Researcher: The target is a PilZ domain-containing protein from Cyanophyceae: MYQDQHPEGKRARTRHLVPVGVSVSLTLPTKKSVFVNLRDVSVQGACILRQGNLDVQEDDTVFFEAHNYDAGSKVTLRSKVCWVRNTGFNTYVGLSFVNASLSQDALTRLVA

The starting antibody Fv, numbered sequentially along each chain, is: VH: QVQLVQSGAEVKKPGASVKVSCKASGYTFTSYAINWVRQAPRQGLEWMGMIISKNGDTRYAQKFKDRVTMTRDTSTSTVYMELSSLRSEDTAVYYCARRGFTKSGKSKEYWGQGTLVTVSS VL: DIVMTQTPLSLSVTPGQPASISCRSSESLQKIYGYALVYWYLHKPGQPPQLLIYLASKRASGVPDRFSGSGSGTDFTLKISRVEAEDVGVYYCMQRTNGSPTFGGGTKVEIK

This is the structural model for those sequences.
């Protein structure tokens, strides 16, 4: 489970950049899909961020989708929102994957 | 089987443009990006940019961003790289490449055969 | 852009002997999701570049186990435990951690 964590340096301007060619989206409870930035991912969960508002709250079910077009890898995982943090300009969301996990092989393909 | 076939060699004068094609087959074209890499005799390998085949989004290396344009045609599964304002130092072999994985989960890359572009007076 | 500096510029190796090639980045390459996004390529005359090592230490498909990669931070190494005639060519490291992917300047390997 990706635990409740405050983003390190929530006032820091350093961002975790995704490799070129990686696209991440969430399908919200409203069924709307929005693009987000991936900050971190593990076998059990992910941390994402989006500039502006993101209409989710703790305990929501969302669908996490990541596509690494450079490697041709795609994952779609049902996820629970574990925490949400608004920092004014950005919204950060911690996700736990539900009833599934990324295998180490799938995680490797997602970042390779 | 995955295959990338590039257009043939070109000879250009300084100041001209060249457009190299790369036709993909053997896989779902819109699931991948295509990278362009060139090999100049004195400068080795250089990454020029990538294009995401599904939507046409591009990223260009800073060195080329003002002179390179990458496009694709999903109906023919073909990507194009156009380099303008050619100089003699642009003489190189230009490659398109796709990355990916085998069934056993190991990384594998597929490269076009290369296109020699010669820029001379 | 991150500059990748390779040493040596060339190697002349007796067949069957080991070879070691170093690659140093101009800034520390942060691991992305636990991986250093460093790659090694062999470019033989008349052929496209061939991927040897991905994610700093993983061998690509079809690459013999005499090739190995290691390193983190700013220092990365490709080792060939026993150089064979087919290993002749120019070796390049490449990173795609942040911003544009960049190659090292190359190391020419020859048999003496």
């Amino acid at each position: 489970m990706y635990q409740d964590q405050h983003p390190e340096g929530k006032r820091a301007r350093t961002r975790h950049l995704v490799p070129v060619g990686v696209s991440v989206s969430l399908t919200l409870p409203t069924k709307k899909s929005v693009f987000v930035n991936l900050r971190d991912v593990s076998v059990q969960g992910a941390c994402i961020l989006r500039q502006g508002n993101l209409d989710v709250q703790e305990d929501d079910t969302v669908f996490f989708e990541a596509h690494n077009y450079d490697a041709g890898s795609k994952v779609t995982l049902r996820s629970k929102v574990c925490w949400v943090r608004n920092t004014g300009f950005n919204t950060y969301v911690g996700l736990s994957f539900v009833n599934a996990s990324l295998s180490q092989d799938a995680l490797t393909r997602l970042v390779a | 089987q995955v295959q990338l076939v590039q257009s043939g060699a070109e000879v250009k004068k300084p100041g001209a443009s060249v457009k190299v094609s790369c036709k993909a087959s053997g896989y779902t074209f819109t699931s991948y990006a295509i990278n362009w890499v060139r090999q100049a005799p004195r400068q080795g390998l250089e990454w020029m940019g990538m294009i995401i085949s599904k939507n046409g989004d591009t990223r260009y290396a800073q060195k080329f961003k003002d002179r390179v344009t990458m496009t694709r045609d999903t109906s023919t599964s073909t990507v194009y790289m156009e380099l303008s304002s050619l100089r003699s130092e642009d003489t190189a072999v230009y490659y398109c490449a796709r990355r990916g994985f085998t069934k056993s989960g190991k990384s594998k890359e597929y490269w076009g055969q290369g296109t020699l572009v010669t820029v001379s007076s | 852009d991150i500059v990748m500096t390779q040493t040596p510029l060339s190697l002349s190796v007796t067949p069957g002997q080991p070879a070691s090639i170093s690659c140093r980045s101009s800034e520390s390459l942060q691991k992305i999701y636990g991986y250093a996004l460093v790659y090694w390529y062999l470019h033989k005359p008349g052929q496209p570049p061939q991927l040897l090592i991905y994610l700093a230490s993983k061998r690509a498909s079809g690459v013999p186990d005499r090739f190995s990669g290691s390193g983190s931070g700013t220092d990365f190494t490709l080792k060939i435990s026993r150089v064979e005639a087919e290993d002749v060519g120019v070796y390049y490291c490449m990173q795609r951690t942040n911003g544009s992917p960049t190659f090292g300047g190359g190391t020419k390997v020859e048999i003496k």

Modeller: Every structure and binding effect we discuss is computed, not measured.

Researcher: In light chain (LC) CDR3, Arg96 forms a salt bridge with target Asp70 and hydrogen-bonds to the target backbone at Val111 and Ala112. Does LC p.Arg96Lys damage binding?

Modeller: It doesn't; predicted binding improves, and this becomes the parent sequence. Lysine keeps the salt bridge and the Ala112 bond but not the Val111 bond, while heavy chain (HC) Arg99 loses its own bond to target Ala112. Lost bonds don't explain a gain, though the smaller charged group may fit better here.

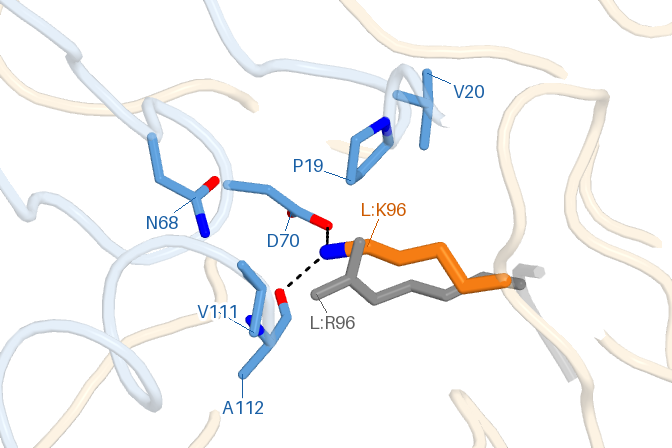
LC p.Arg96Lys is shown with the old side chain gray, the new one orange, and target residues, including Asp70, Val111 and Ala112, blue. Here and below, any dashes link polar atoms that lie close in one sampled model; some don't hold up in repeat predictions, and the text doesn't count them.

Researcher: In the CDR1 loops, HC Ser31 makes a backbone hydrogen bond to target His67, and LC Tyr33 rests against target Val43, Gln104 and Leu107, hydrogen-bonding to Gln104. True or false: HC p.Ser31Gly with LC p.Tyr33Asn alters binding very little.

Modeller: False; modelled binding improves, and both changes carry forward. HC Gly31 keeps the His67 bond. LC Asn33 still touches Leu107 and gains a backbone hydrogen bond to target Asp40, while HC Phe101 picks up target Thr108. The new bond may help, but neither change can be credited alone.

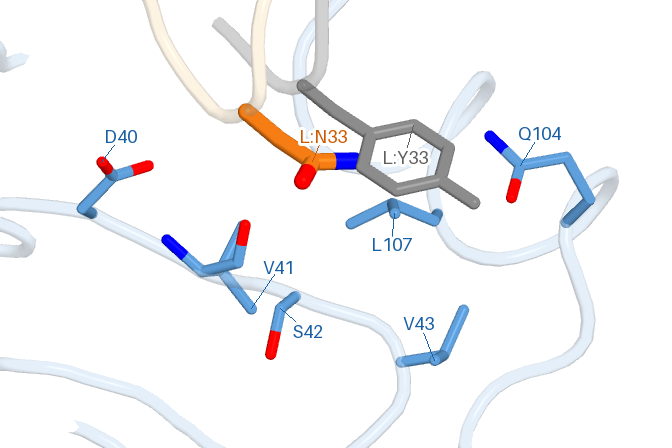
LC p.Tyr33Asn is shown with target Asp40, Val43, Gln104 and Leu107.

Researcher: LC Lys58, in CDR2, only grazes target Thr108. What happens to binding with LC p.Lys58Arg?

Modeller: It is predicted to stay put, so the parent sequence stands. Arginine also just brushes Thr108, and exchanging positive side chains at so slight a contact probably matters little.

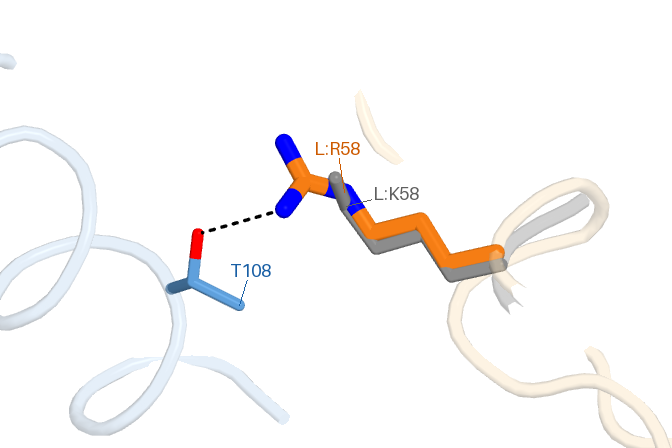
LC p.Lys58Arg is shown with target Thr108.

Researcher: HC Gly100, in CDR3, lightly touches target Asp70 and Ala71, and LC Ile32, in CDR1, lies against target Pro19 and Val111. Assess whether HC p.Gly100Asn with LC p.Ile32Val damages binding.

Modeller: It does; predicted binding suffers badly, and neither is kept. HC Asn100 skims target Ala71 and Gly72, while LC Val32 retains only Val111. LC Asn33 trades its bond to target Asp40 for bonds to Gln104, and HC Arg99 regains target Ala112, but HC Tyr32 and HC Phe101 lose target Ala71 and Thr108, respectively. Poorer packing may be responsible, arising from either change or both.

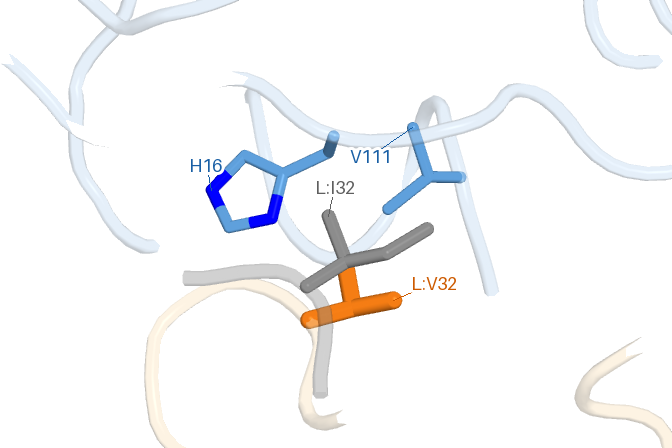
LC p.Ile32Val is shown with target His16 and Val111, the old binder overlaid on the new pose.

Researcher: HC Gly105, in CDR3, just reaches target Arg109. Suppose we introduce HC p.Gly105Arg: what happens?

Modeller: Computed binding holds level, and the parent sequence stays. The arginine meets target Asp105 in a salt bridge but sits near the positive Arg109, and HC Phe101 loses target Thr108. Gains and costs plausibly cancel.

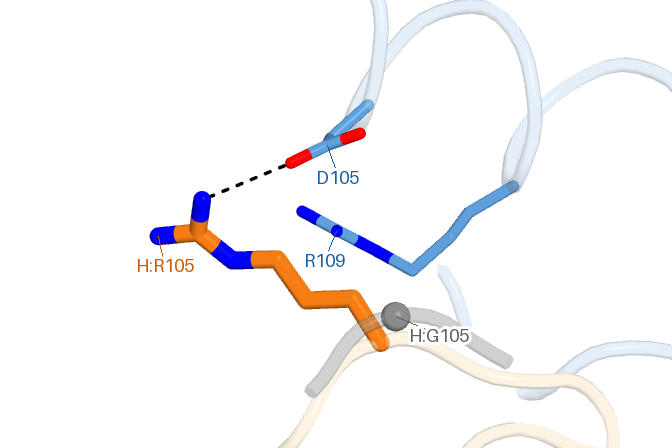
HC p.Gly105Arg is shown with target Asp105 and Arg109.

Researcher: LC Leu37, in CDR1, leans on target Pro19. Does LC p.Leu37Gly harm binding?

Modeller: It doesn't; predicted binding is stable, though the change isn't adopted. Glycine has no lasting target contact. LC Ile32 loses Pro19, and the hydrogen bonds from LC Asn33 to target Asp40 and LC Asn98 to target His16 disappear, while LC Lys96 settles against target Asp70. The contacts don't explain why those losses are tolerated.

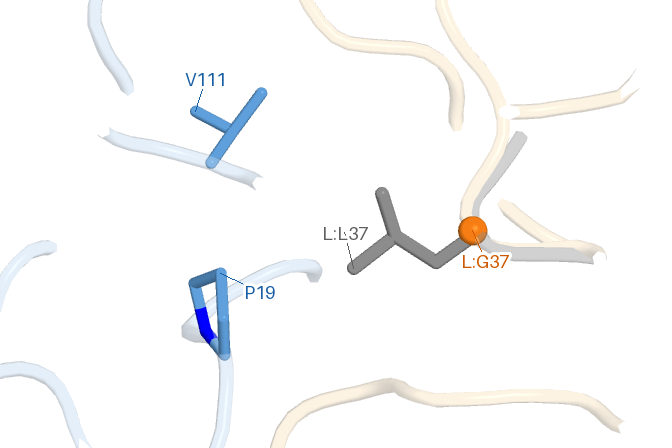
LC p.Leu37Gly is shown with target Pro19 and Val111.

Researcher: HC Ile52, in CDR2, sits against target Tyr69. True or false: HC p.Ile52Trp makes little difference.

Modeller: False; modelled binding deteriorates sharply, so isoleucine stays. Tryptophan touches both His67 and Tyr69 on the target, so no lost contact accounts for this. Its large, rigid ring may be too bulky for the site.

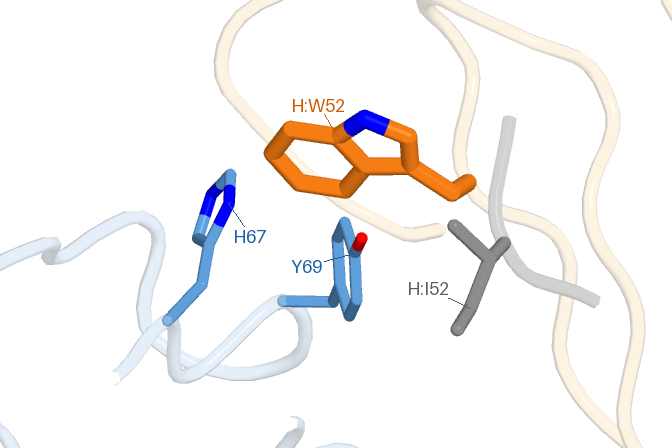
HC p.Ile52Trp is shown with target His67 and Tyr69.

Researcher: HC Phe101, in CDR3, nestles among target Ala71, Thr108, Arg109 and Ala112, and LC Glu27, in CDR1, forms a salt bridge with target Arg15. What follows from HC p.Phe101Tyr with LC p.Glu27Pro?

Modeller: Predicted binding decreases, and both are dropped. Tyrosine keeps only Ala71 and Arg109, and proline makes no steady contact. LC Asn33, LC Leu37 and LC Asn98 also lose their links to target Asp40, Pro19 and His16, respectively. The added hydroxyl, the missing charge or proline's stiffness could each contribute.

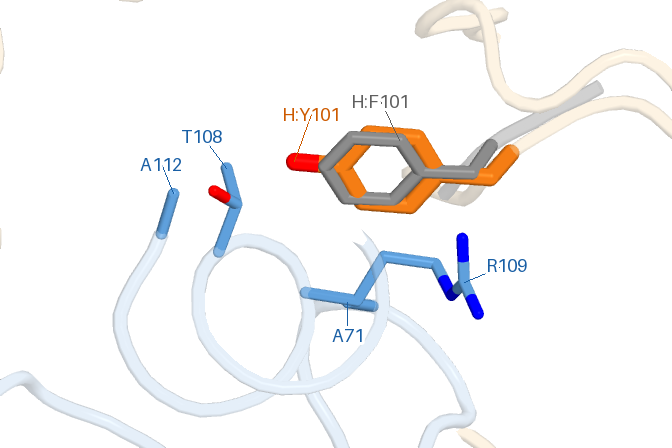
HC p.Phe101Tyr is shown with target Ala71, Thr108, Arg109 and Ala112.

Researcher: LC Asn33 touches target Leu107 and has that backbone bond to target Asp40. Assess whether LC p.Asn33Gly damages binding.

Modeller: It doesn't; computed binding improves, giving a new parent sequence. Glycine gives up Leu107, keeps the Asp40 bond and adds a backbone-to-backbone hydrogen bond with target Val41. Having no side chain probably lets the two main chains approach and pair.

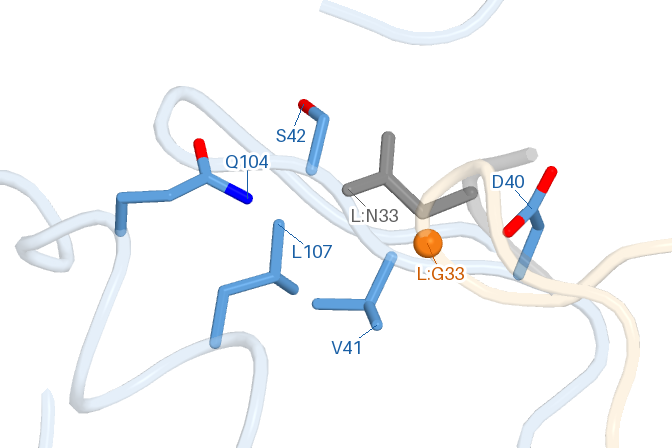
LC p.Asn33Gly is shown with target Asp40, Val41 and Leu107.

Researcher: With LC Gly33 now bonded to target Asp40 and Val41, true or false: LC p.Gly33Gln hardly affects binding.

Modeller: False; predicted binding deteriorates, and glycine remains. Glutamine contacts target Ser42 and Leu107 but forfeits both hydrogen bonds. That suggests backbone pairing is worth more here than side-chain packing.

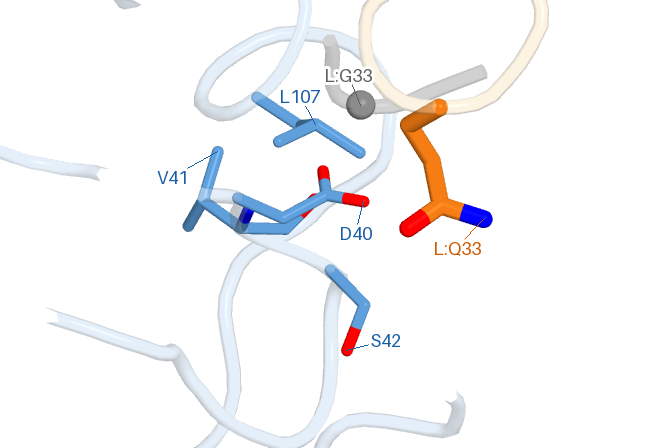
LC p.Gly33Gln is shown with target Asp40, Val41, Ser42 and Leu107.

Researcher: LC Leu55, in CDR2, rests on target Thr108 and Ala112. What happens with LC p.Leu55Tyr?

Modeller: Modelled binding falls steeply, so leucine stays. Tyrosine touches the same residues, but LC Gly33 loses its bond with target Val41, and LC Lys58 comes off Thr108. The larger ring may act as a wedge against the end of the target's helix, disturbing contacts elsewhere.

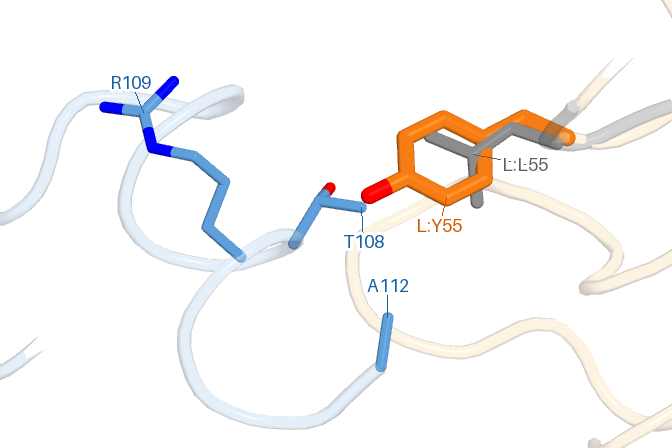
LC p.Leu55Tyr is shown with target Thr108, Arg109 and Ala112, the old binder overlaid on the new pose.

Researcher: HC Thr30, in CDR1, has only a glancing contact with target Tyr69. Does HC p.Thr30Leu hurt binding?

Modeller: It doesn't; binding is expected to be stable, and the parent sequence stands. Leucine scarcely reaches Tyr69 either, so its extra hydrophobic surface probably goes unused.

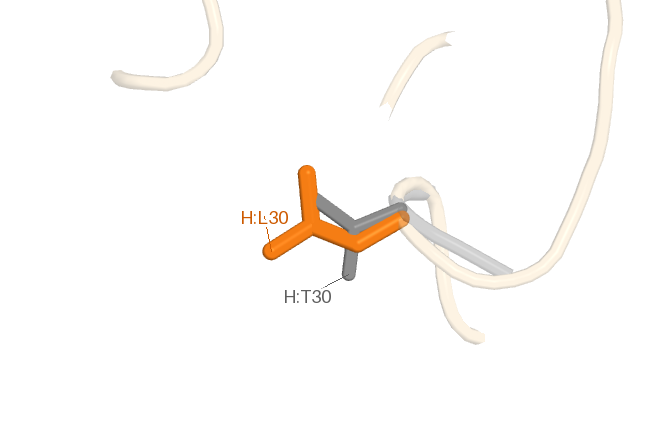
HC p.Thr30Leu is shown, with no target residue near enough to draw.

Researcher: HC Arg99, in CDR3, lies against target Asp70 in a salt bridge, and LC Tyr35, in CDR1, hydrogen-bonds to target Gln104 and Thr108. True or false: HC p.Arg99Lys with LC p.Tyr35Thr leaves binding much the same.

Modeller: False; predicted binding weakens, and neither carries forward. Lysine preserves the Asp70 contacts, whereas threonine has no persistent contact, presumably being too short to reach the helix. The lost hydrogen bonds are the likelier cause, although this round doesn't separate the changes.

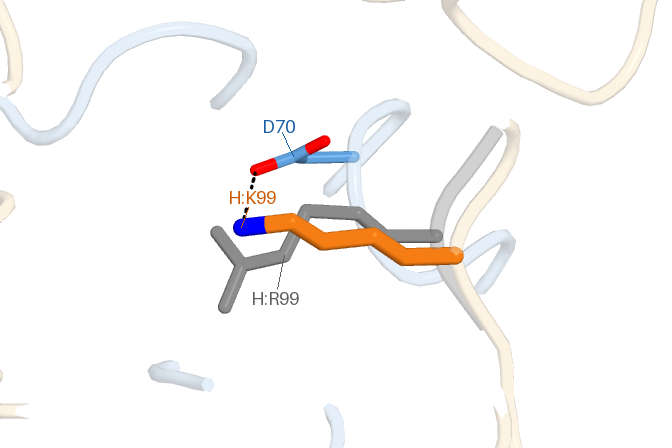
HC p.Arg99Lys is shown with target Asp70.

Researcher: HC Tyr32, in CDR1, covers target Ala71 and Gly72. What does HC p.Tyr32His do to binding?

Modeller: Computed binding stays about level, so tyrosine is retained. Histidine keeps only Gly72, and HC Phe101 loses target Thr108. The smaller ring apparently suffices.

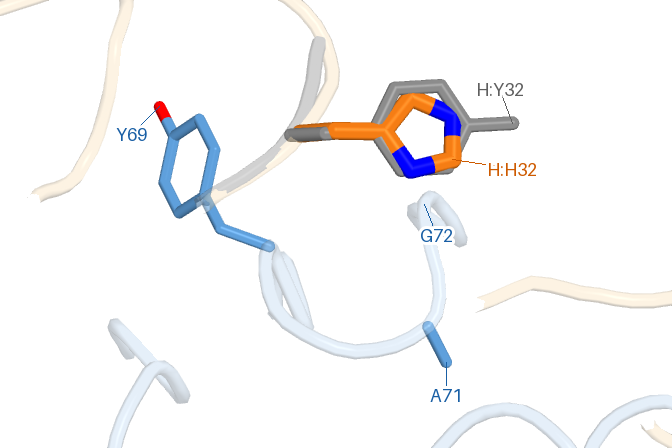
HC p.Tyr32His is shown with target Tyr69, Ala71 and Gly72.

Researcher: Which design comes out best overall?

Modeller: The one carrying HC p.Ser31Gly, LC p.Tyr33Gly and LC p.Arg96Lys. It is predicted to bind far better than the start, with a confidently modelled interface: VH: QVQLVQSGAEVKKPGASVKVSCKASGYTFTGYAINWVRQAPRQGLEWMGMIISKNGDTRYAQKFKDRVTMTRDTSTSTVYMELSSLRSEDTAVYYCARRGFTKSGKSKEYWGQGTLVTVSS VL: DIVMTQTPLSLSVTPGQPASISCRSSESLQKIGGYALVYWYLHKPGQPPQLLIYLASKRASGVPDRFSGSGSGTDFTLKISRVEAEDVGVYYCMQKTNGSPTFGGGTKVEIK

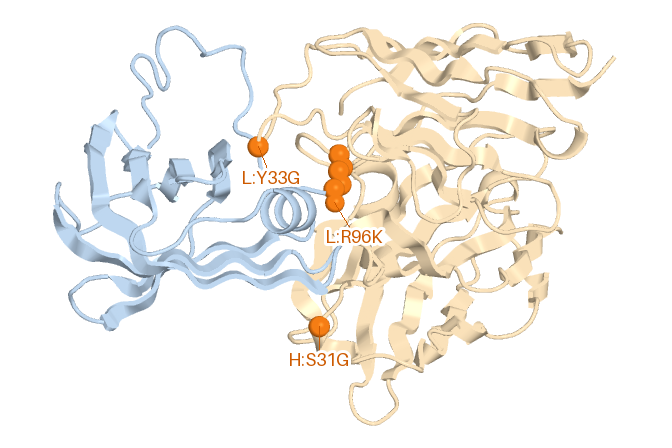
The whole final complex is shown with the target pale blue, the binder pale orange and side chains differing from the start as orange spheres.

Researcher: What does this target want from a binder?

Modeller: The predictions favor positive side chains around target Asp70, with arginine at HC 99 and lysine preferred at LC 96. They also favor backbone hydrogen bonding, with glycine at LC 33 meeting target Asp40 and Val41. HC Gly31 and HC Ala33 make similar bonds to target His67 and Tyr69, though their contributions aren't isolated.

For packing, they favor medium-sized aliphatic residues at HC 52 and LC 55, where the larger aromatic replacements fare far worse. HC Gly100, HC Phe101, LC Glu27, LC Ile32 and the hydrogen-bonding LC Tyr35 look worth keeping, on evidence from paired changes only. Avoid crowding LC 33, and expect little from adding charge or hydrophobic bulk at marginal contacts such as HC 105 and HC 30.